Side-chain swaps in a nanobody against a fungal Ecp2 domain protein

The target is an Ecp2 effector protein domain-containing protein from Sordariomycetes, or possibly one domain of it: MKLSLSTAAGAIFLASQTSAFCFEPEPVKRICYNEAGATPQNISLKEITYVTGYLRFYGSQPGNPQFWSMPLPDADNCAEWQVTTKGSTWVMAKLIGDDAASVTFDDIANTIDGGANATPEKKAAALYGCDINGGQIGVKVNTTDPRYQQAQFKNGTYTNQGIIIKLVRNPGVRNTAVQDRTGCCWIG

The starting binder is a nanobody (VHH) of 118 residues: EVQLVESGGGLVQPGRSLTLSCAASGFDVEDNIMGWYRQAPGKQRELVAAIADDDTNYADSVKGRFTISRDNAKNSIYLQMNSLRPEDTALYYCAALLIGDDSSEFYWGQGTQVTVSS

Structure prediction before any mutation:
Amino acid sequence: MKLSLSTAAGAIFLASQTSAFCFEPEPVKRICYNEAGATPQNISLKEITYVTGYLRFYGSQPGNPQFWSMPLPDADNCAEWQVTTKGSTWVMAKLIGDDAASVTFDDIANTIDGGANATPEKKAAALYGCDINGGQIGVKVNTTDPRYQQAQFKNGTYTNQGIIIKLVRNPGVRNTAVQDRTGCCWIG
Amino acid sequence: EVQLVESGGGLVQPGRSLTLSCAASGFDVEDNIMGWYRQAPGKQRELVAAIADDDTNYADSVKGRFTISRDNAKNSIYLQMNSLRPEDTALYYCAALLIGDDSSEFYWGQGTQVTVSS
Repeated sequence: MKLSLSTAAGAIFLASQTSAFCFEPEPVKRICYNEAGATPQNISLKEITYVTGYLRFYGSQPGNPQFWSMPLPDADNCAEWQVTTKGSTWVMAKLIGDDAASVTFDDIANTIDGGANATPEKKAAALYGCDINGGQIGVKVNTTDPRYQQAQFKNGTYTNQGIIIKLVRNPGVRNTAVQDRTGCCWIG
Repeated sequence: EVQLVESGGGLVQPGRSLTLSCAASGFDVEDNIMGWYRQAPGKQRELVAAIADDDTNYADSVKGRFTISRDNAKNSIYLQMNSLRPEDTALYYCAALLIGDDSSEFYWGQGTQVTVSS
């Protein structure tokens, strides 16, 4: 009897000690990796164009998932998940909020390259404009997209806010385990 | 000039096999996303199979029966279609997503007809 009350209190303390020494939540503003405190990634503009084309293609195919999804507790705010890759260029995603998040592949692609038919000015303001250095930015969500009116968003299972996209150098290893948890991508 | 030329379509009996070919020119198939689509009468065009790098993907309706492959030396892709069914009857298109320096663009061939009928 006495141990069961102590056990309940101990379980609460153990839950609060679940060990994630995560860095502070990362900002949603664009950061290029040639800025102070970062390391240039030496990635490729053509590979960036490849991955944005691929993401739009993947998300448009019947039978493929429409969304990149980062469910809790799997995403945990600490881990960076591989979305896809091409050659030296790796697209990573990180969840920075308290809620599971899900965004269209079009929104990821547009965030990276400024849009399928982006002007040079829009490309320069996107992650593409970080050039070969790579960078990170919060996903820019098209809030008028009717796909965000689906049940998973209306019932609060997913928000469409709180995903950071990063362009980094690929170490040459594909990680297909992420596909099972996110519903993406046969390449990467 | 970008061109995609399909061949190998025809009339076949159910259960038989057929190989489609697509010769590409104006770009390298190795560097781009390649695929086969099909369109049956009165239906929307649908993906059948895609290949990029060494990764392949298939529509559920064709998994285990169809195989996409690529020959970089001939700058071509192929679709091996085994155990053909009447519902595979369609116009089959070779498709490419060409990855440029700062944009990508989708290209289609004119298609080759596959008819599966007894």

The site centres on a target helix bearing L45, K46, T49, Y50, G53, Y54 and F57. Around it lie the target's loop residues Q61, P62 and N64, strand residue K86, and helical residues K123 and Y128. All structures and binding effects described here are computed, not measured. Numbering runs sequentially along each chain and follows no antibody scheme.

At the start, all three of the nanobody's binding loops take part. I33 in CDR1 rests against target Y50, Y54 and F57. CDR2 reaches target W186 and I187, and its D53 forms a salt bridge with target K86. CDR3 lies along the helix, with I99 against target T49 and Y50. Each design is made from the best one so far, the incumbent, and compared with it. Swaps always refer to binder residues.

What does N57Y/D101I do to the starting design?

Prediction: The pair is predicted to improve binding, and this design becomes the incumbent. In CDR2, N57 lies against target W186, whereas the new tyrosine hydrogen-bonds to target Y54 and packs among target Y54, F57, Y58 and N64. In CDR3, position 101 keeps its backbone hydrogen bonds to target T49 and Y128, and the isoleucine adds packing against target L45. Elsewhere, binder Y37 loses its hydrogen bond to target Q61, and binder A52 leaves target I187. An aromatic ring plausibly suits the aromatic patch, and isoleucine is a more natural neighbour for leucine than aspartate is, but neither swap can be credited alone.

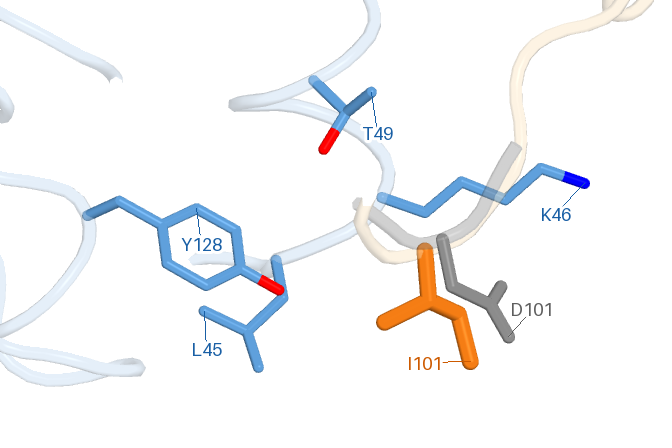
D101I beside target L45, K46, T49 and Y128, with the old side chain gray, the new one orange and target residues blue. The close-ups each come from a single predicted structure, whose polar contacts are dashed; a bond that most other predictions lack is treated as absent in the text.

How does D31F, in CDR1, affect the complex?

Prediction: It is predicted to destabilize the complex greatly, so the incumbent stays. Both aspartate and phenylalanine only graze target Y50, and the contacts do not explain the loss. One possibility is that a well-solvated charge gives way to a hydrophobic ring with nowhere to bury itself.

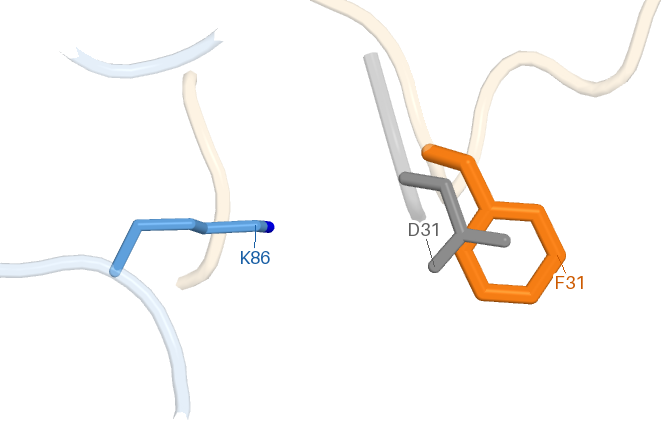
D31F, shown with target K86.

What follows from S104T in CDR3?

Prediction: Predicted affinity increases, and T104 is carried forward. Threonine keeps the hydroxyl and adds a methyl group, yet like serine it makes only glancing contact with target T49. Elsewhere, binder D53 gains packing against target K86, while binder L97 loses it against target G53. A small adjustment of the loop may be responsible, though the contacts give no clear reason.

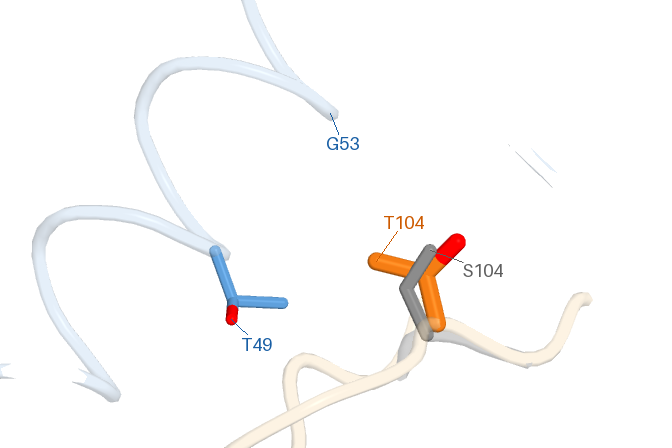
S104T near target T49 and G53.

How does a design with D53R/D102S fare?

Prediction: It is predicted to bind far more weakly and is dropped. In the incumbent, D53 in CDR2 packs and forms a salt bridge with target K86, and the backbone of D102 in CDR3 hydrogen-bonds to target K123. The variant cannot be placed reliably on the target, so its contacts are unknown. Removing negative charges near these lysines, and adding a positive one by target K86, is probably unfavorable, although each swap's share is unclear.

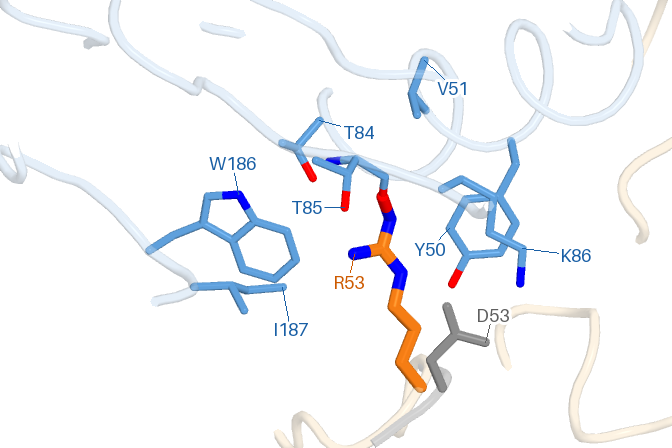
D53R among target Y50, V51, T84, T85, K86, W186 and I187.

What is the effect of S103Y in CDR3?

Prediction: This swap is predicted to impair binding, and S103 stays. Serine just brushes target T49, and the much larger tyrosine does no more. The ring finds no new partner, but the contacts leave the penalty itself unexplained.

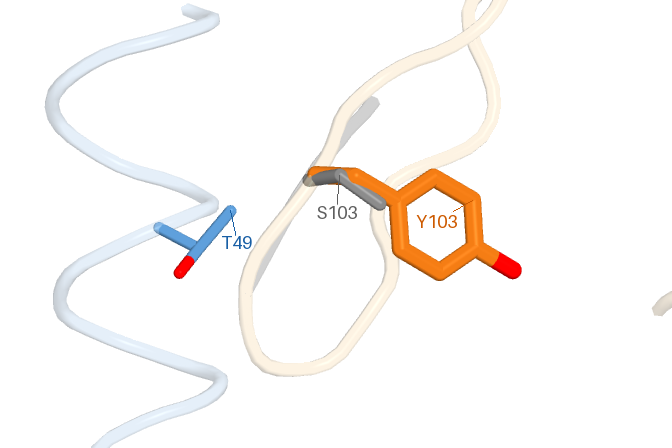
S103Y next to target T49.

What about L98V, in the same loop?

Prediction: The swap is predicted to be helpful and joins the incumbent. Neither leucine nor valine keeps in contact with the target. Binder D53 loses its packing against target K86, which hardly accounts for a gain. The smaller, beta-branched valine may act indirectly by shaping the loop that presents binder I99.

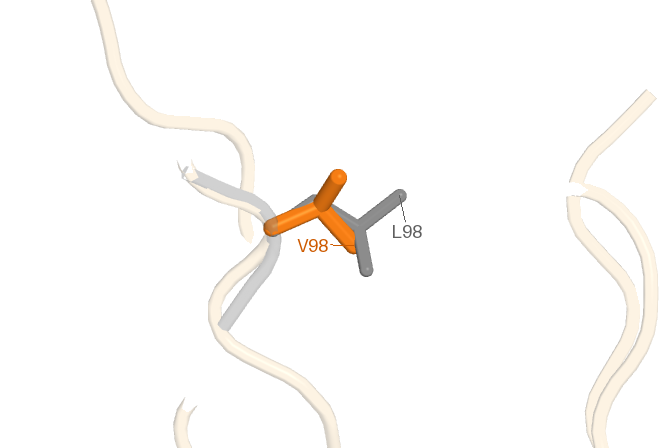
L98V, with no target residue close enough to draw.

What happens with I33L/A52L, spanning CDR1 and CDR2?

Prediction: Predicted affinity decreases sharply, and neither swap is kept. Beforehand, I33 packs against target Y50 and Y54, and A52 against target Y54. Afterwards the binder sits differently. L33 still meets target Y54 but trades its packing on target Y50 for a backbone hydrogen bond, while L52 lies against target K86 and I187.

Binder L47 and A50 both leave target F57, and binder Y57 leaves target N64. In exchange come hydrogen bonds from the binder's D31 backbone to target K86 and from binder Y37 to target Q61, plus packing of binder L47 on target W186. The altered shape and bulk seem to disturb a close fit over the aromatic patch, though either swap could be the cause.

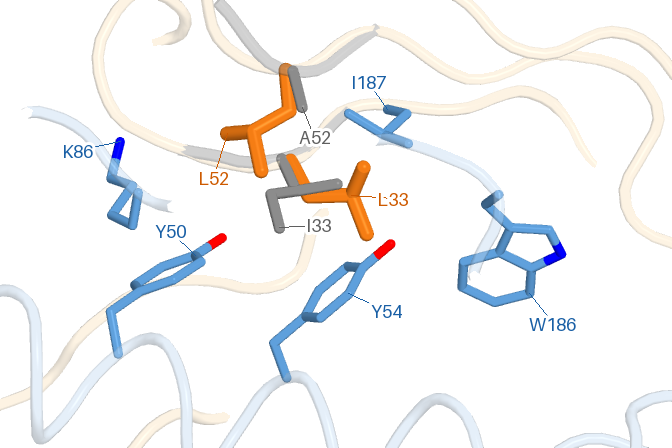
I33L/A52L with target Y50, Y54, K86, W186 and I187, the old binder laid onto the new pose.

How does I33W/G100L compare with the incumbent?

Prediction: The pair is predicted to be very harmful and is discarded. In the incumbent, I33 in CDR1 sits against target Y50 and Y54, while G100 in CDR3 skims target K46 and T49. No trustworthy bound arrangement emerges for the variant. Tryptophan may be too large for the space isoleucine fills, but its effect cannot be separated from that of G100L.

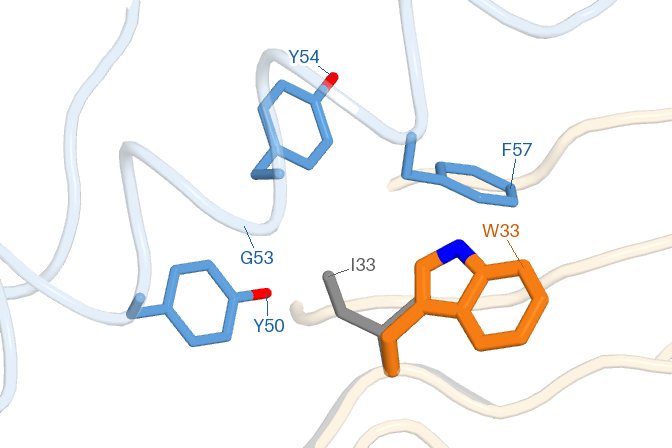
I33W with target Y50, G53, Y54 and F57, the variant laid onto the earlier design's pose.

What does D28T, in CDR1, do?

Prediction: It is predicted to be harmless but of no clear benefit, so the incumbent keeps D28. Neither residue has a lasting contact with the target, which may be why losing this charge matters little.

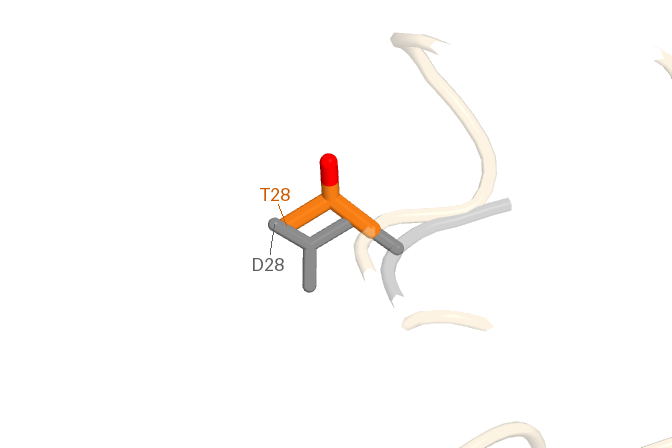
D28T, with no target residue near enough to show.

What comes of I101G/T104I in CDR3?

Prediction: These swaps are predicted to impair binding severely, and the incumbent stands. Glycine at 101 retains the backbone hydrogen bond to target T49 but loses the one to target Y128, along with the packing against target L45. I104 packs against target T49 more fully than threonine does. The likely cost is the missing hydrophobic side chain at 101, perhaps with a floppier loop, although losing the hydroxyl at 104 could contribute.

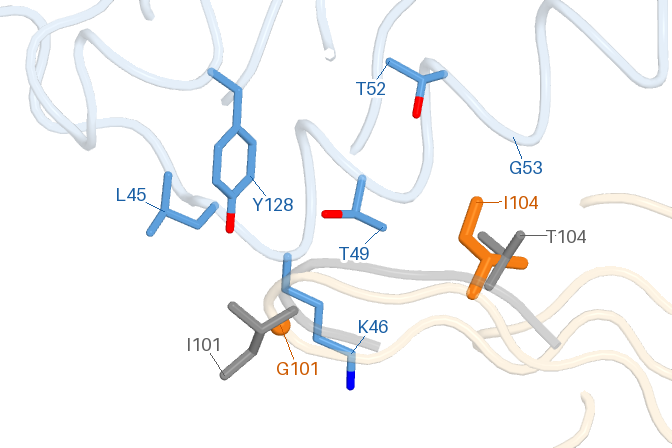
I101G/T104I along target L45, K46, T49, T52, G53 and Y128.

How does the complex respond to I99W/S103R, also in CDR3?

Prediction: The pair is predicted to destabilize it strongly and is set aside. The incumbent's I99 nestles against target T49 and Y50, while its S103 lightly touches target T49. The variant's position on the target is too uncertain to assign contacts. Tryptophan could crowd the helix, and arginine brings positive charge to a site that already carries lysines, so either or both may be at fault.

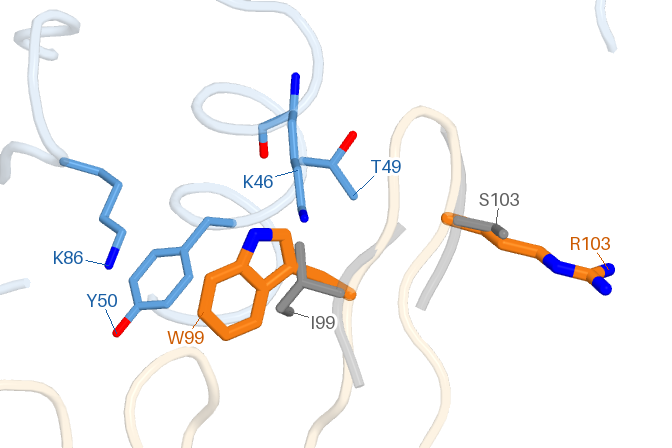
I99W/S103R with target K46, T49, Y50 and K86.

What does S103Y do now that the incumbent carries V98?

Prediction: The design is again predicted to bind more weakly, and serine is retained. Both side chains scarcely reach target T49, and this time binder D102 loses its backbone hydrogen bond to target K123. The same outcome in two backgrounds suggests that tyrosine suits this loop position poorly.

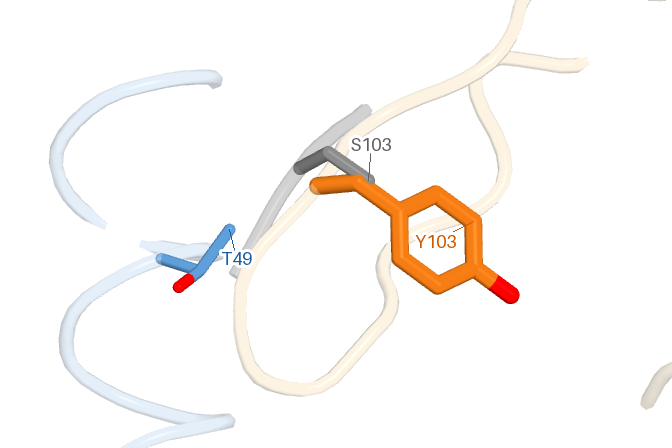
S103Y, shown with target T49.

Where does A52L/T104Q leave the design?

Prediction: Predicted affinity decreases, so A52 and T104 remain. In CDR2, leucine packs against target Y54 as alanine does, while binder Y57 loses touch with target N64. In CDR3, threonine's faint contact gives way to a glutamine that packs against target T49 and G53 and hydrogen-bonds to target T52, R56 and the backbone of T49. Added contacts need not bring a net gain, since a flexible polar side chain must give up water and mobility to make them. A52L is also suspect, having appeared in an earlier losing pair, but it is not tested alone.

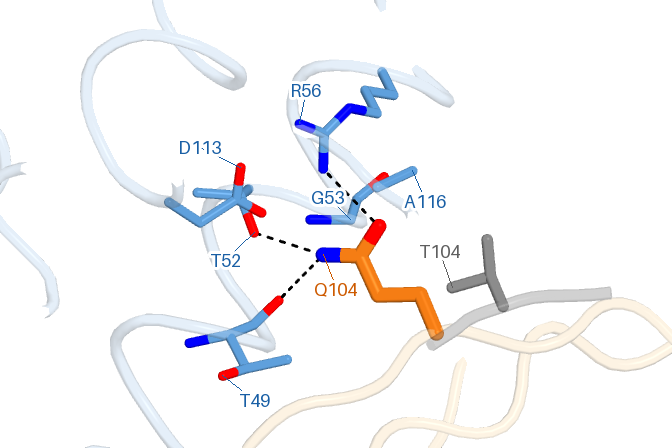
T104Q among target T49, T52, G53, R56, D113 and A116.

What is the result of T56I/G100Y?

Prediction: The design is predicted to bind more tightly and takes over as the incumbent. Position 56 in CDR2 has no consistent target contact before or after, and Y100 in CDR3 only skims target K46 and T49, as glycine does. Binder Y57 gains a hydrogen bond to the backbone of target P62 and loses its packing against target N64. Isoleucine may reposition that neighbour, or replacing glycine may steady CDR3, but the swapped residues' own contacts do not explain the gain.

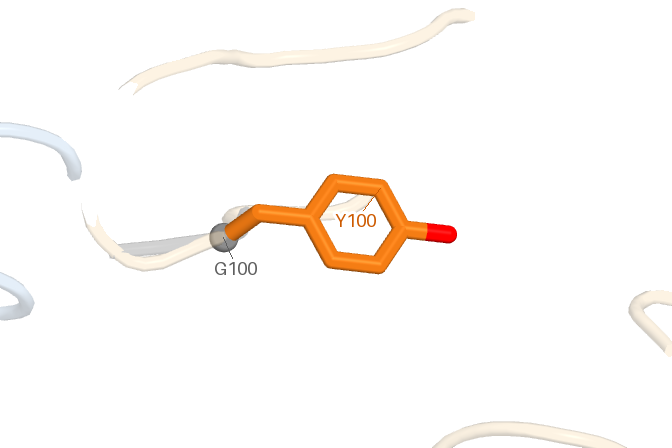
G100Y, with no target residue close enough to be drawn.

How does D31F/I99M, across CDR1 and CDR3, fare?

Prediction: It is predicted to be highly harmful, and the incumbent is unchanged. F31, like D31, makes only marginal contact with target Y50 and K86. M99 packs against target T49 and Y50 as isoleucine does, and binder I33 gains contact with target F57. None of this explains the loss. D31F alone carries a large predicted penalty in an earlier background, so it may be enough here, leaving methionine's effect uncertain.

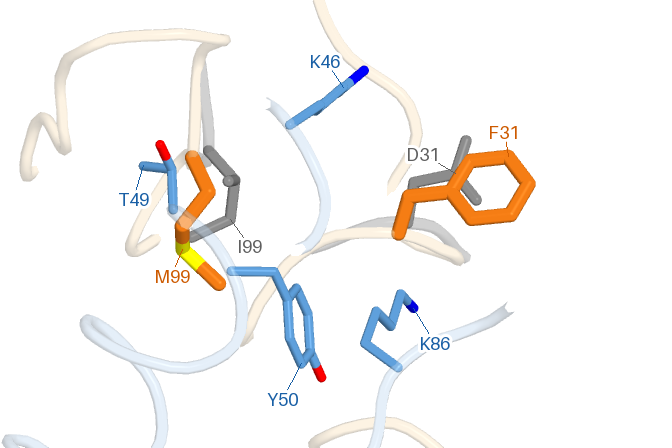
D31F/I99M with target K46, T49, Y50 and K86.

The best design overall carries T56I/N57Y/L98V/G100Y/D101I/S104T. It is predicted to bind far more tightly than the start, and its interface is modelled with confidence.

Its sequence is: EVQLVESGGGLVQPGRSLTLSCAASGFDVEDNIMGWYRQAPGKQRELVAAIADDDIYYADSVKGRFTISRDNAKNSIYLQMNSLRPEDTALYYCAALVIYIDSTEFYWGQGTQVTVSS

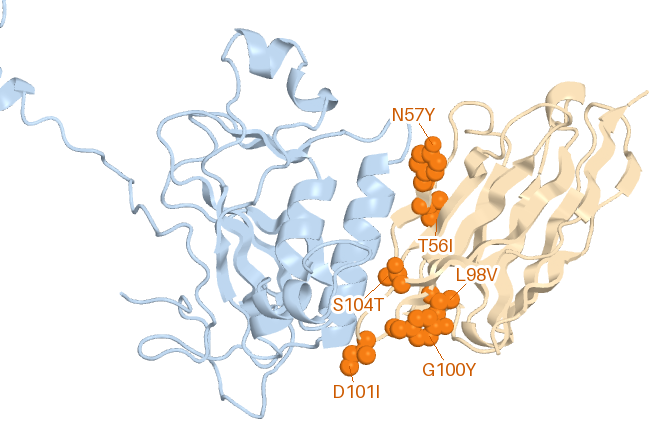
The whole final complex, with the target pale blue, the binder pale orange and the side chains that differ from the start as orange spheres.

For this target, the predictions favor aliphatic side chains fitted closely along the helix. In the final model, binder I33 covers target Y50 and Y54, binder L97 meets target G53, binder I99 lies on target T49 and Y50, and binder I101 reaches target L45. The binder's small A50 and A52 sit against target F57 and Y54 respectively, and its framework L47 against target F57 and Q61. Tyrosine appears to suit binder position 57, where it ends up packing against target Q61 and hydrogen-bonding to the backbone of target P62.

Around this core, the favored designs keep polar anchors: an acidic binder D53 facing target K86, and backbone hydrogen bonds from binder 101 to target T49 and Y128 and from binder D102 to target K123. In the final model, binder D55 also hydrogen-bonds to target Y54. The binder's V98, T104 and the pair I56 and Y100 are favored despite little direct contact, possibly through loop shape.

The predictions argue most directly against phenylalanine at binder 31 and tyrosine at 103. On the weaker evidence of paired swaps, they also discourage reshaping the binder's I33, enlarging A52, reversing the charge of D53, placing tryptophan at 99 and stripping the side chain from I101.